The target was a clan AA aspartic protease from Pedobacter.

Target sequence: MRTSAALKLLNLDDGFHLLVEVFVLGRKHFAVLDTGASRTVFDRTFIAAHLSPATDHEELSATTLFSTAATASATVPLLGIGRLKVTDLPVIVLDLQTVTDTYSQFGFPAIVAVIGGDILTRYRAVINYPKLRLFLETAPSAAGPNG

Starting binder sequence: QQMTLEELAKAYMKAKREYKKVKKKLKKSKGSSSKAYEKKLRKLQAKLLSLTLQFIRQFTNNDGDNDEAFEFFAKYLQ

Folding the sequences together gives this model.
Amino acid sequence: MRTSAALKLLNLDDGFHLLVEVFVLGRKHFAVLDTGASRTVFDRTFIAAHLSPATDHEELSATTLFSTAATASATVPLLGIGRLKVTDLPVIVLDLQTVTDTYSQFGFPAIVAVIGGDILTRYRAVINYPKLRLFLETAPSAAGPNG
Amino acid sequence: QQMTLEELAKAYMKAKREYKKVKKKLKKSKGSSSKAYEKKLRKLQAKLLSLTLQFIRQFTNNDGDNDEAFEFFAKYLQ
């Protein structure tokens, strides 16, 4: 089955950026769409605030927070893009505040993540610029290869 | 343009230092000088954003699990 999510095309001094609507733990957020990144990255502050030990999955939350501090990696319990739902997504954790701060100065929304090639290849992404939509297959491809 | 991780780190530190310097000048400025400093800050922030995204690409494309690359990245983005 195929799904899609809305894109925002942002014009900055250094060129065009694409933001994609995503859902993390059921709430709407924005992420940078970056075909040049091999792995999906989540913002450190966002991860710490939303994967705290107070979640329903206490052991996972504690392990995720410790992993974030020690290894810059985490597991996101639920990521939604359109109707696609990705459970227990392994991600890299980095401080993305510079991106959000810059976007804010241009009047653009905050971001929580950078969506990379791991998702885009796994779900056979098609970026449609005329429609400003990201199309994804809801059934994953065979073990998304590194490009 | 494909910069090395070291080149990216040096460029980021230079831009961040310049950003801080101009931001201090903006706080002291009044009138038309503020407009010039604000324009320069916007350009420096866009450069910092571009370098940050290039860092992310290099980091994710270089295994993503490399502790050495993580410490390098964290050193320059703190």
């Amino acid at each position: 089955m195929r799904t899609s999510a809305a894109l925002k095309l942002l014009n900055l001094d250094d060129g065009f950026h694409l933001l994609v609507e995503v859902f993390v733990l059921g709430r709407k957020h924005f992420a940078v769409l970056d075909t040049g990144a091999s792995r999906t990255v989540f913002d450190r502050t966002f991860i710490a605030a939303h994967l705290s030990p107070a979640t329903d999955h206490e052991e996972l939350s504690a392990t995720t927070l410790f992993s974030t501090a020690a290894t810059a990696s985490a597991t996101v319990p639920l990521l939604g893009i359109g109707r696609l739902k990705v459970t227990d997504l392994p991600v890299i954790v980095l401080d993305l505040q510079t991106v959000t701060d810059t976007y804010s100065q241009f009047g653009f929304p905050a971001i929580v993540a950078v969506i990379g090639g791991d998702i885009l290849t796994r779900y056979r992404a098609v970026i449609n610029y005329p429609k400003l939509r990201l199309f994804l297959e809801t059934a994953p491809s065979a073990a998304g290869p590194n490009g | 343009q494909q910069m090395t991780l070291e080149e990216l780190a040096k460029a980021y530190m230079k831009a961040k230092r310049e950003y801080k310097k101009v931001k201090k000048k903006l706080k002291k400025s009044k009138g038309s000088s503020s407009k010039a400093y604000e324009k320069k800050l916007r350009k420096l922030q866009a450069k910092l954003l571009s370098l940050t995204l290039q860092f992310i690409r290099q980091f994710t494309n270089n295994d993503g699990d490399n502790d050495e690359a993580f410490e390098f990245f964290a050193k320059y983005l703190q």

All structures and binding effects here were predicted by computation, and none is an experimental finding.

## Mutant 1: F73Y

Phe73, in the binder's third helix, had no steady contact with the target. What F73Y did to predicted binding, relative to the starting design, was improve it greatly, and this mutant became the current lead. Tyr73 packed on the target's Leu94 and hydrogen-bonded to the backbone of Asp95. The added hydroxyl probably anchored the ring, helping other contacts form: binder Leu53 with target Val99, binder Ile56 with target Leu94, and a backbone hydrogen bond from binder Gly64 to target Thr71.

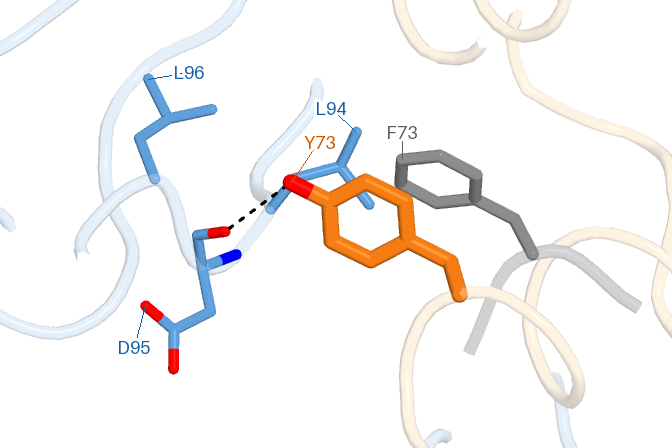
F73Y beside target Leu94, Asp95 and Leu96, with the old side chain gray, the new one orange and target residues blue. These views use one predicted model apiece and draw its polar contacts as dashes; the text goes by what most predictions agree on, which may be fewer bonds.

## Mutant 2: N61A

Asn61, in the binder's second helix, hydrogen-bonded to target Ser38, including its backbone. Carrying N61A, the binder formed a weaker predicted interaction than the current lead. Ala61 only grazed Ser38, and the new Leu53, Ile56 and Gly64 contacts disappeared. A methyl group cannot hydrogen-bond, which likely explained the loss.

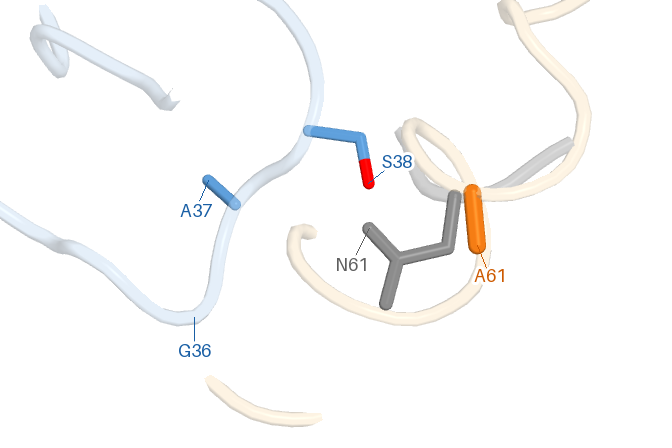
N61A near target Gly36, Ala37 and Ser38.

## Mutant 3: L49A

Leu49, in the binder's second helix, packed against target His17, Val99, Thr102 and Tyr103. In summary, L49A was predicted to be neutral, and it was not retained. Of those partners, Ala49 kept only Thr102. New contacts from binder Tyr12 and Gln45 to the same target helix may have compensated.

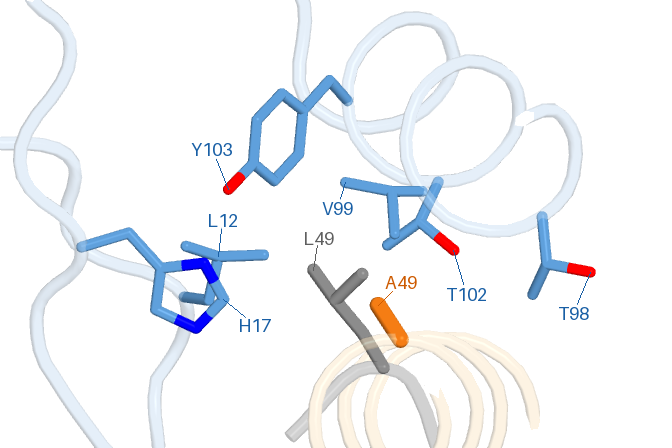
L49A near target His17, Val99, Thr102 and Tyr103.

## Mutant 4: Q45F

Gln45, one turn earlier in that binder helix, lay against target Phe106. Benchmarked against the current lead, Q45F ranked far lower for predicted binding. Phe45 packed on target Thr102 and Gln105 instead, while binder Leu53, Ile56 and Gly64 lost their contacts. The rigid ring may have unsettled the helix at a site better suited to a polar amide.

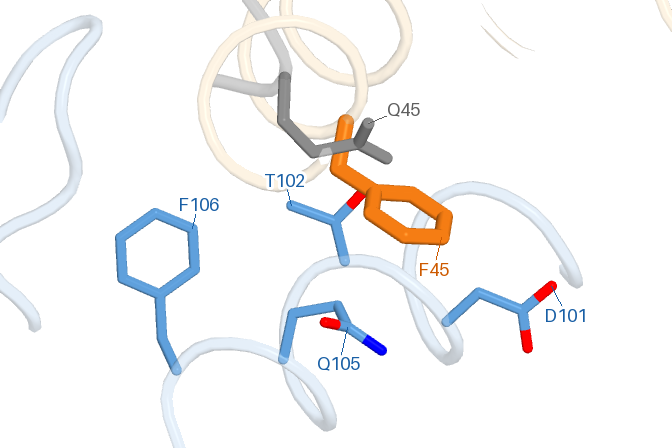
Q45F near target Thr102, Gln105 and Phe106.

## Mutant 5: I56F/L77F

The binder's Ile56 packed on target Leu94, and its Leu77 made a backbone hydrogen bond to target Thr98. With I56F/L77F, the modelled grip loosened sharply. Phe56 reached target Leu94 and Leu96, but Phe77 scarcely met Thr98, and binder Leu53 left target Val99. The extra bulk may have pushed the surfaces apart, though neither swap was tested alone.

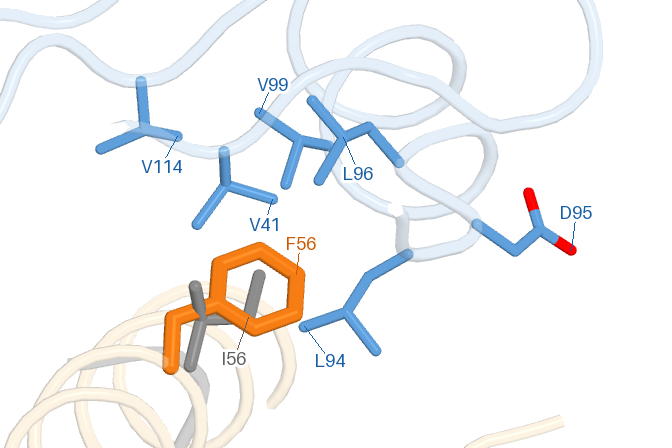
I56F near target Val41, Leu94, Leu96 and Val99.

## Mutant 6: R42L

Arg42, in the binder's second helix, rested on target Phe106. As for R42L, the binder ended up with worse predicted binding. Leu42 still packed on Phe106, and binder Lys47 gained a backbone hydrogen bond to target Asp14, so the contacts did not explain the decline.

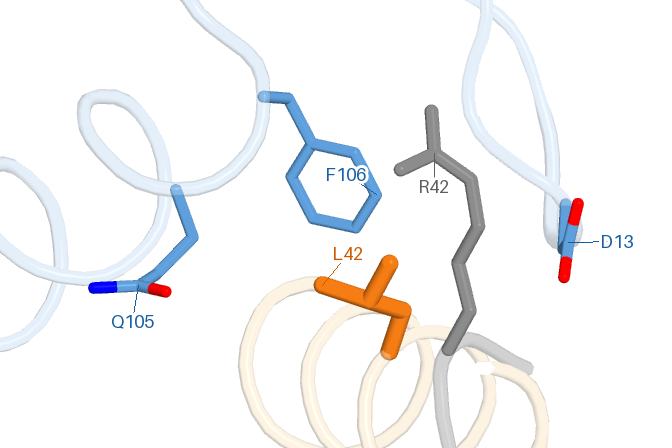
R42L near target Asp13, Gln105 and Phe106.

## Mutant 7: L5A

Leu5, in the binder's first helix, had no lasting target contact. What L5A did to predicted binding was reduce it. Ala5 also stayed clear of the target, yet binder Leu53 left target Val99 and binder Ile56 moved from target Leu94 to Leu96. Leucine may have supported the fold that positioned these residues.

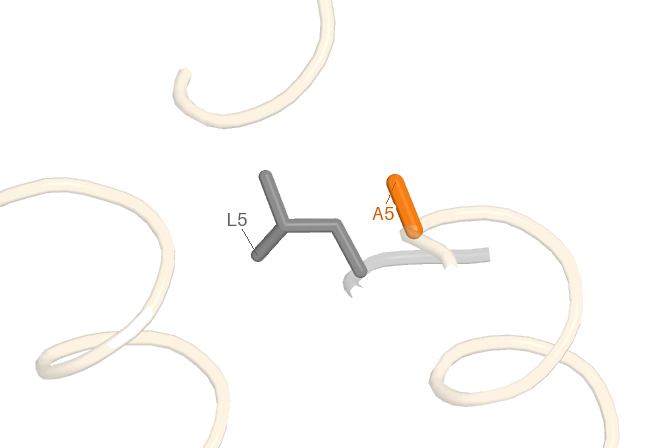
L5A, with no target residue close enough to draw.

## Mutant 8: L49T/N61I

Binder Leu49 touched target His17, Val99, Thr102 and Tyr103, while binder Asn61 hydrogen-bonded to target Ser38. Carrying L49T/N61I, the binder formed a weaker modelled interaction than the current lead. Thr49 packed on Val99 and Thr102 and hydrogen-bonded to the latter, but Ile61 hardly reached Ser38. The earlier alanine swaps made the loss of Asn61 the likelier cause, without proving it.

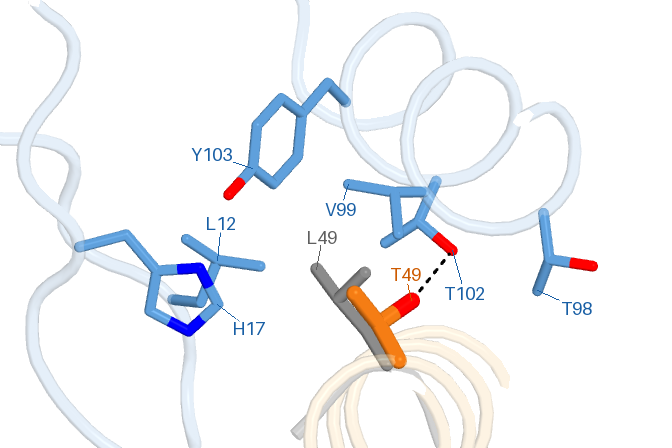
L49T near target His17, Val99, Thr102 and Tyr103.

## Mutant 9: R42L/Q45M

The binder's Arg42 and Gln45 both leaned on target Phe106. In summary, R42L/Q45M was a large predicted setback. Leu42 kept that contact, while Met45 packed on target Thr102 and Gln105, with a backbone hydrogen bond to Thr102. Binder Leu53, Ile56 and Thr60 lost packing. R42L alone had cost less, suggesting that methionine added to the harm.

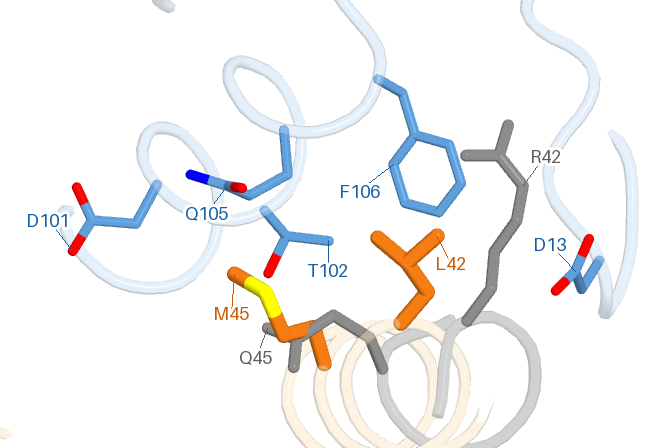
R42L/Q45M near target Asp13, Thr102, Gln105 and Phe106.

## Mutant 10: K43I/S50N

In the binder's second helix, Lys43 brushed target Asp13 and Ser50 hydrogen-bonded to target Asp14. Benchmarked against the current lead, K43I/S50N ranked higher for predicted binding and replaced it, carrying F73Y forward. Ile43 made no steady contact, and Asn50 only skimmed target Asp14 and His17. The contacts did not explain the gain, and neither swap could be credited alone.

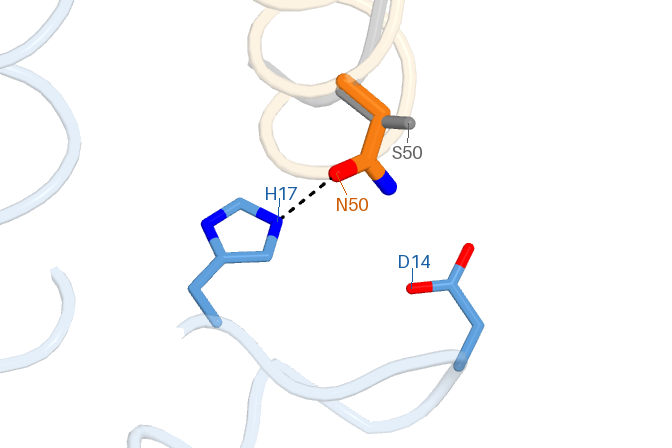
S50N near target Asp14 and His17.

## Mutant 11: R42L/F70L

Binder Arg42 packed on target Phe106, and binder Phe70, in the third helix, on target Ala70, Thr71 and Leu94. With R42L/F70L, the predicted grip neither tightened nor loosened, and the current lead stayed. Leu42 held Phe106, while the smaller Leu70 touched its surroundings only lightly. The ring at position 70 therefore seemed dispensable in this combination.

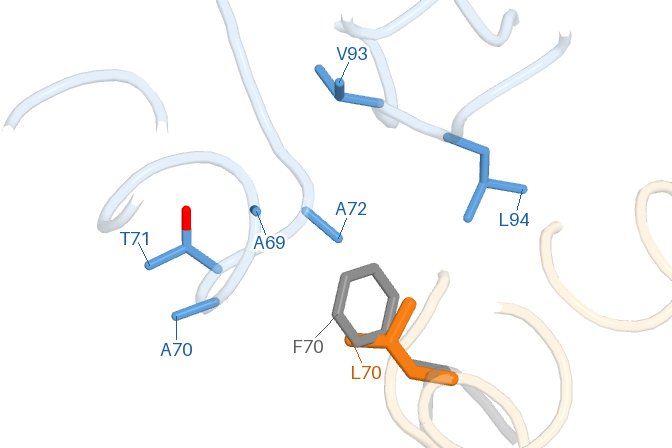
F70L near target Ala69, Ala70, Thr71, Ala72 and Leu94.

## Mutant 12: Q45M/N61A

In the current lead, Gln45 hydrogen-bonded to target Gln105, and Asn61 to target Ser38. As for Q45M/N61A, the binder ended up with far worse predicted binding. Met45 packed on target Gln105 and Phe106, Ala61 made only glancing contact with Ser38, and binder Leu53 and Ile56 lost their packing. Removing amides at two distant sites probably left the helix poorly secured.

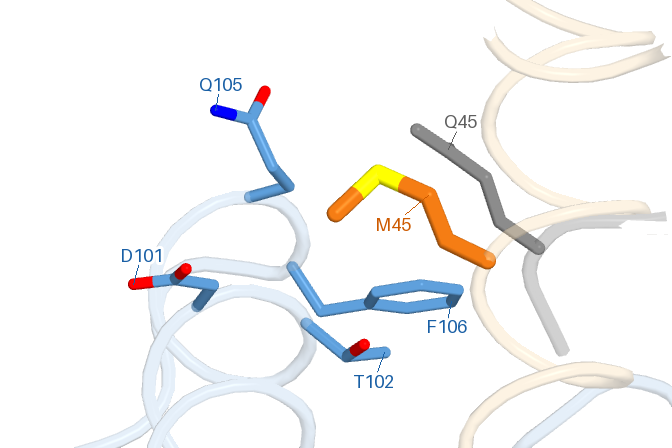
Q45M near target Thr102, Gln105 and Phe106.

## Mutant 13: Q45M/A46V

Binder Gln45 hydrogen-bonded to target Gln105, and neighboring Ala46 lightly touched target Leu12, Asp14 and Phe106. What Q45M/A46V did to predicted binding was reduce it. Met45 packed on Gln105 without the hydrogen bond, and Val46 packed on Leu12 and Phe106. The added nonpolar contact apparently did not repay the lost amide, although valine's low helix propensity could also have contributed.

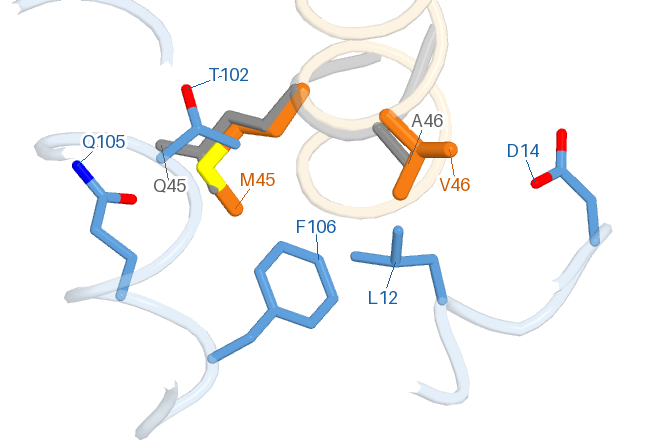
Q45M/A46V near target Leu12, Asp14, Gln105 and Phe106.

## Mutant 14: L49M/Q78L

Binder Leu49 sat against target His17, Val99, Thr102 and Tyr103, and the binder's C-terminal Gln78 against target Asp95. Carrying L49M/Q78L, the binder formed a weaker predicted interaction than the current lead. Met49 added target Thr98 to its partners, whereas Leu78 left Asp95 and grazed target Arg44. The binder shifted, losing among other contacts its Gln45 bond to target Gln105. Either the longer methionine or the nonpolar terminus could have prompted the move.

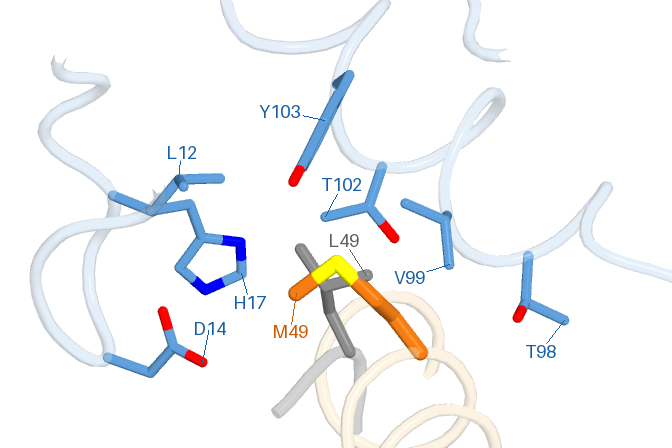
L49M near target His17, Thr98, Val99, Thr102 and Tyr103.

## Mutant 15: N50D/Q78E

Binder Asn50 skimmed target Asp14 and His17, and binder Gln78 packed on target Asp95. In summary, N50D/Q78E was a major predicted setback. Asp50 had no steady partner, Glu78 only brushed target Phe66, and the binder's Leu53, Ile56 and Gly64 contacts vanished. Each swap put a negative charge near a target aspartate, so repulsion at either site was plausible.

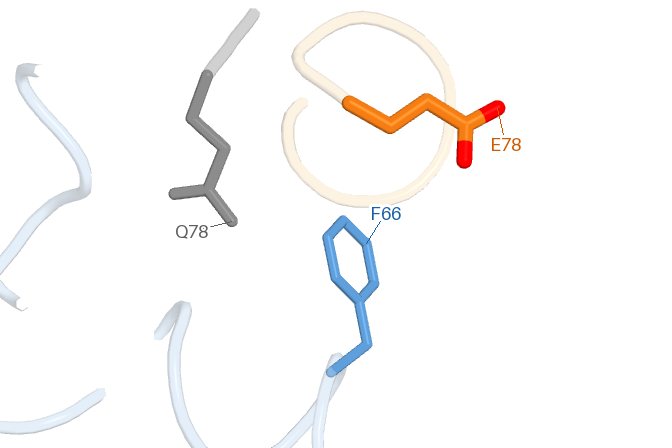
Q78E near target Phe66, with the old binder laid onto the new pose.

## Mutant 16: I56Q

Ile56, in the binder's second helix, packed on target Leu94. Benchmarked against the current lead, I56Q ranked far lower for predicted binding. Gln56 still met Leu94, but binder Leu53 and Thr60 lost packing, and the salt bridge from binder Asp63 to target Arg39 broke. A polar amide probably suited this hydrophobic patch poorly.

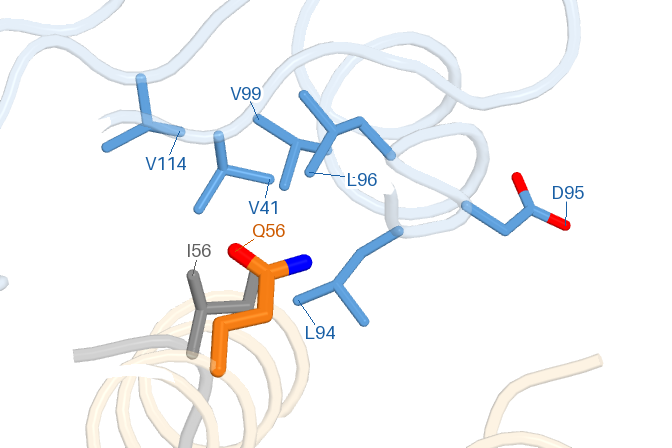
I56Q near target Val41, Leu94, Leu96 and Val99.

## Mutant 17: R42H/R57Q

Binder Arg42 packed on target Phe106, while binder Arg57 lay along target Gly36 and Ala37 and formed a salt bridge with Asp34. With R42H/R57Q, the modelled grip loosened. His42 kept Phe106, and Gln57 kept its neighbors but offered Asp34 only a hydrogen bond. Losing that charge pair was a likely cost, though the swap at position 42 may have shared the blame.

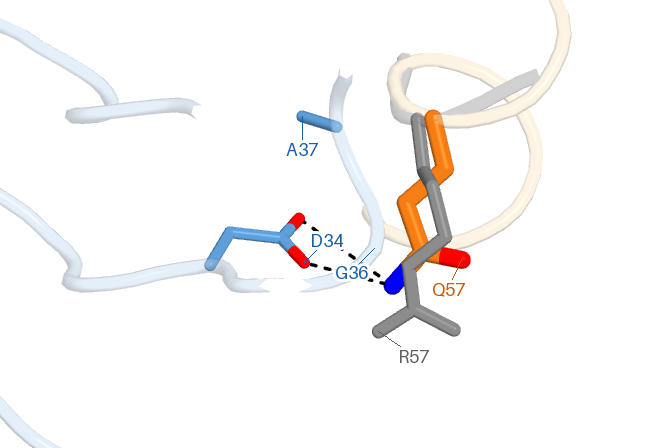
R57Q near target Asp34, Gly36 and Ala37.

## Mutant 18: Y12F

Tyr12, in the binder's first helix, made no steady target contact in the current lead. As for Y12F, the binder ended up with much worse predicted binding. Phe12 made none either, but binder Gly64 and Gln78 lost their contacts. Direct contacts did not explain this, although the hydroxyl may have supported the fold or bonded intermittently to target Thr98, which it had reached in mutants 2 and 3.

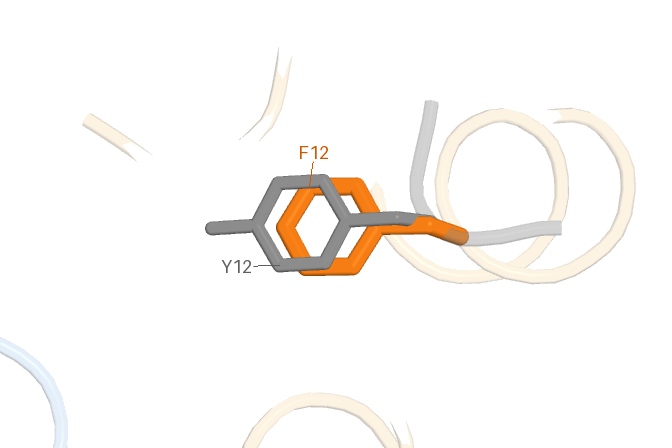
Y12F, with no target residue close enough to draw.

## What the predictions favored

The best design was mutant 10, carrying K43I/S50N/F73Y. Its interface was modelled with confidence, and its predicted binding far exceeded that of the starting design.

Final binder sequence: QQMTLEELAKAYMKAKREYKKVKKKLKKSKGSSSKAYEKKLRILQAKLLNLTLQFIRQFTNNDGDNDEAFEFYAKYLQ

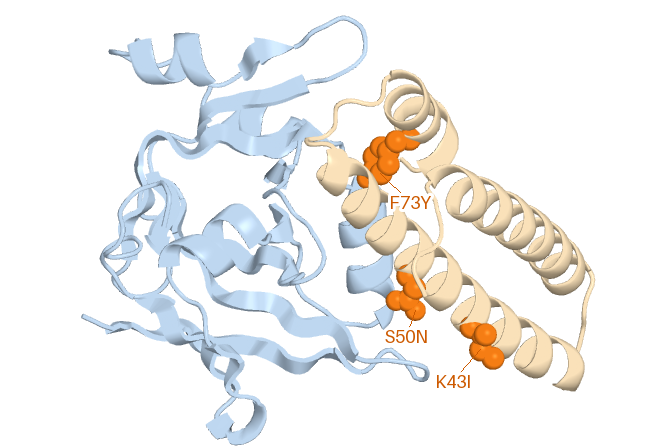
The final complex, with the target pale blue, the binder pale orange and side chains that differ from the start as orange spheres.

The predictions favored a hydrophobic center, with binder Leu53 on target Val99 and binder Ile56, Phe59 and Tyr73 around target Leu94. Position 56 seemed to need a compact aliphatic side chain, and position 73 a ring whose hydroxyl could reach the target's Asp95 backbone. Polar binder residues flanked this center: Gln45 bonding to target Gln105, Asn61 to target Ser38, and the positive Arg57 to target Asp34.

Binder position 49 tolerated alanine, and position 70 tolerated leucine alongside R42L, while Ile43 and Asn50 were supported only as a pair. The predictions argued against nonpolar replacements at 45 and 61, glutamine at 56, and the paired introduction of phenylalanines at 56 and 77 or acids at 50 and 78. They also favored keeping the binder's Leu5 and Tyr12, even though neither steadily touched the target.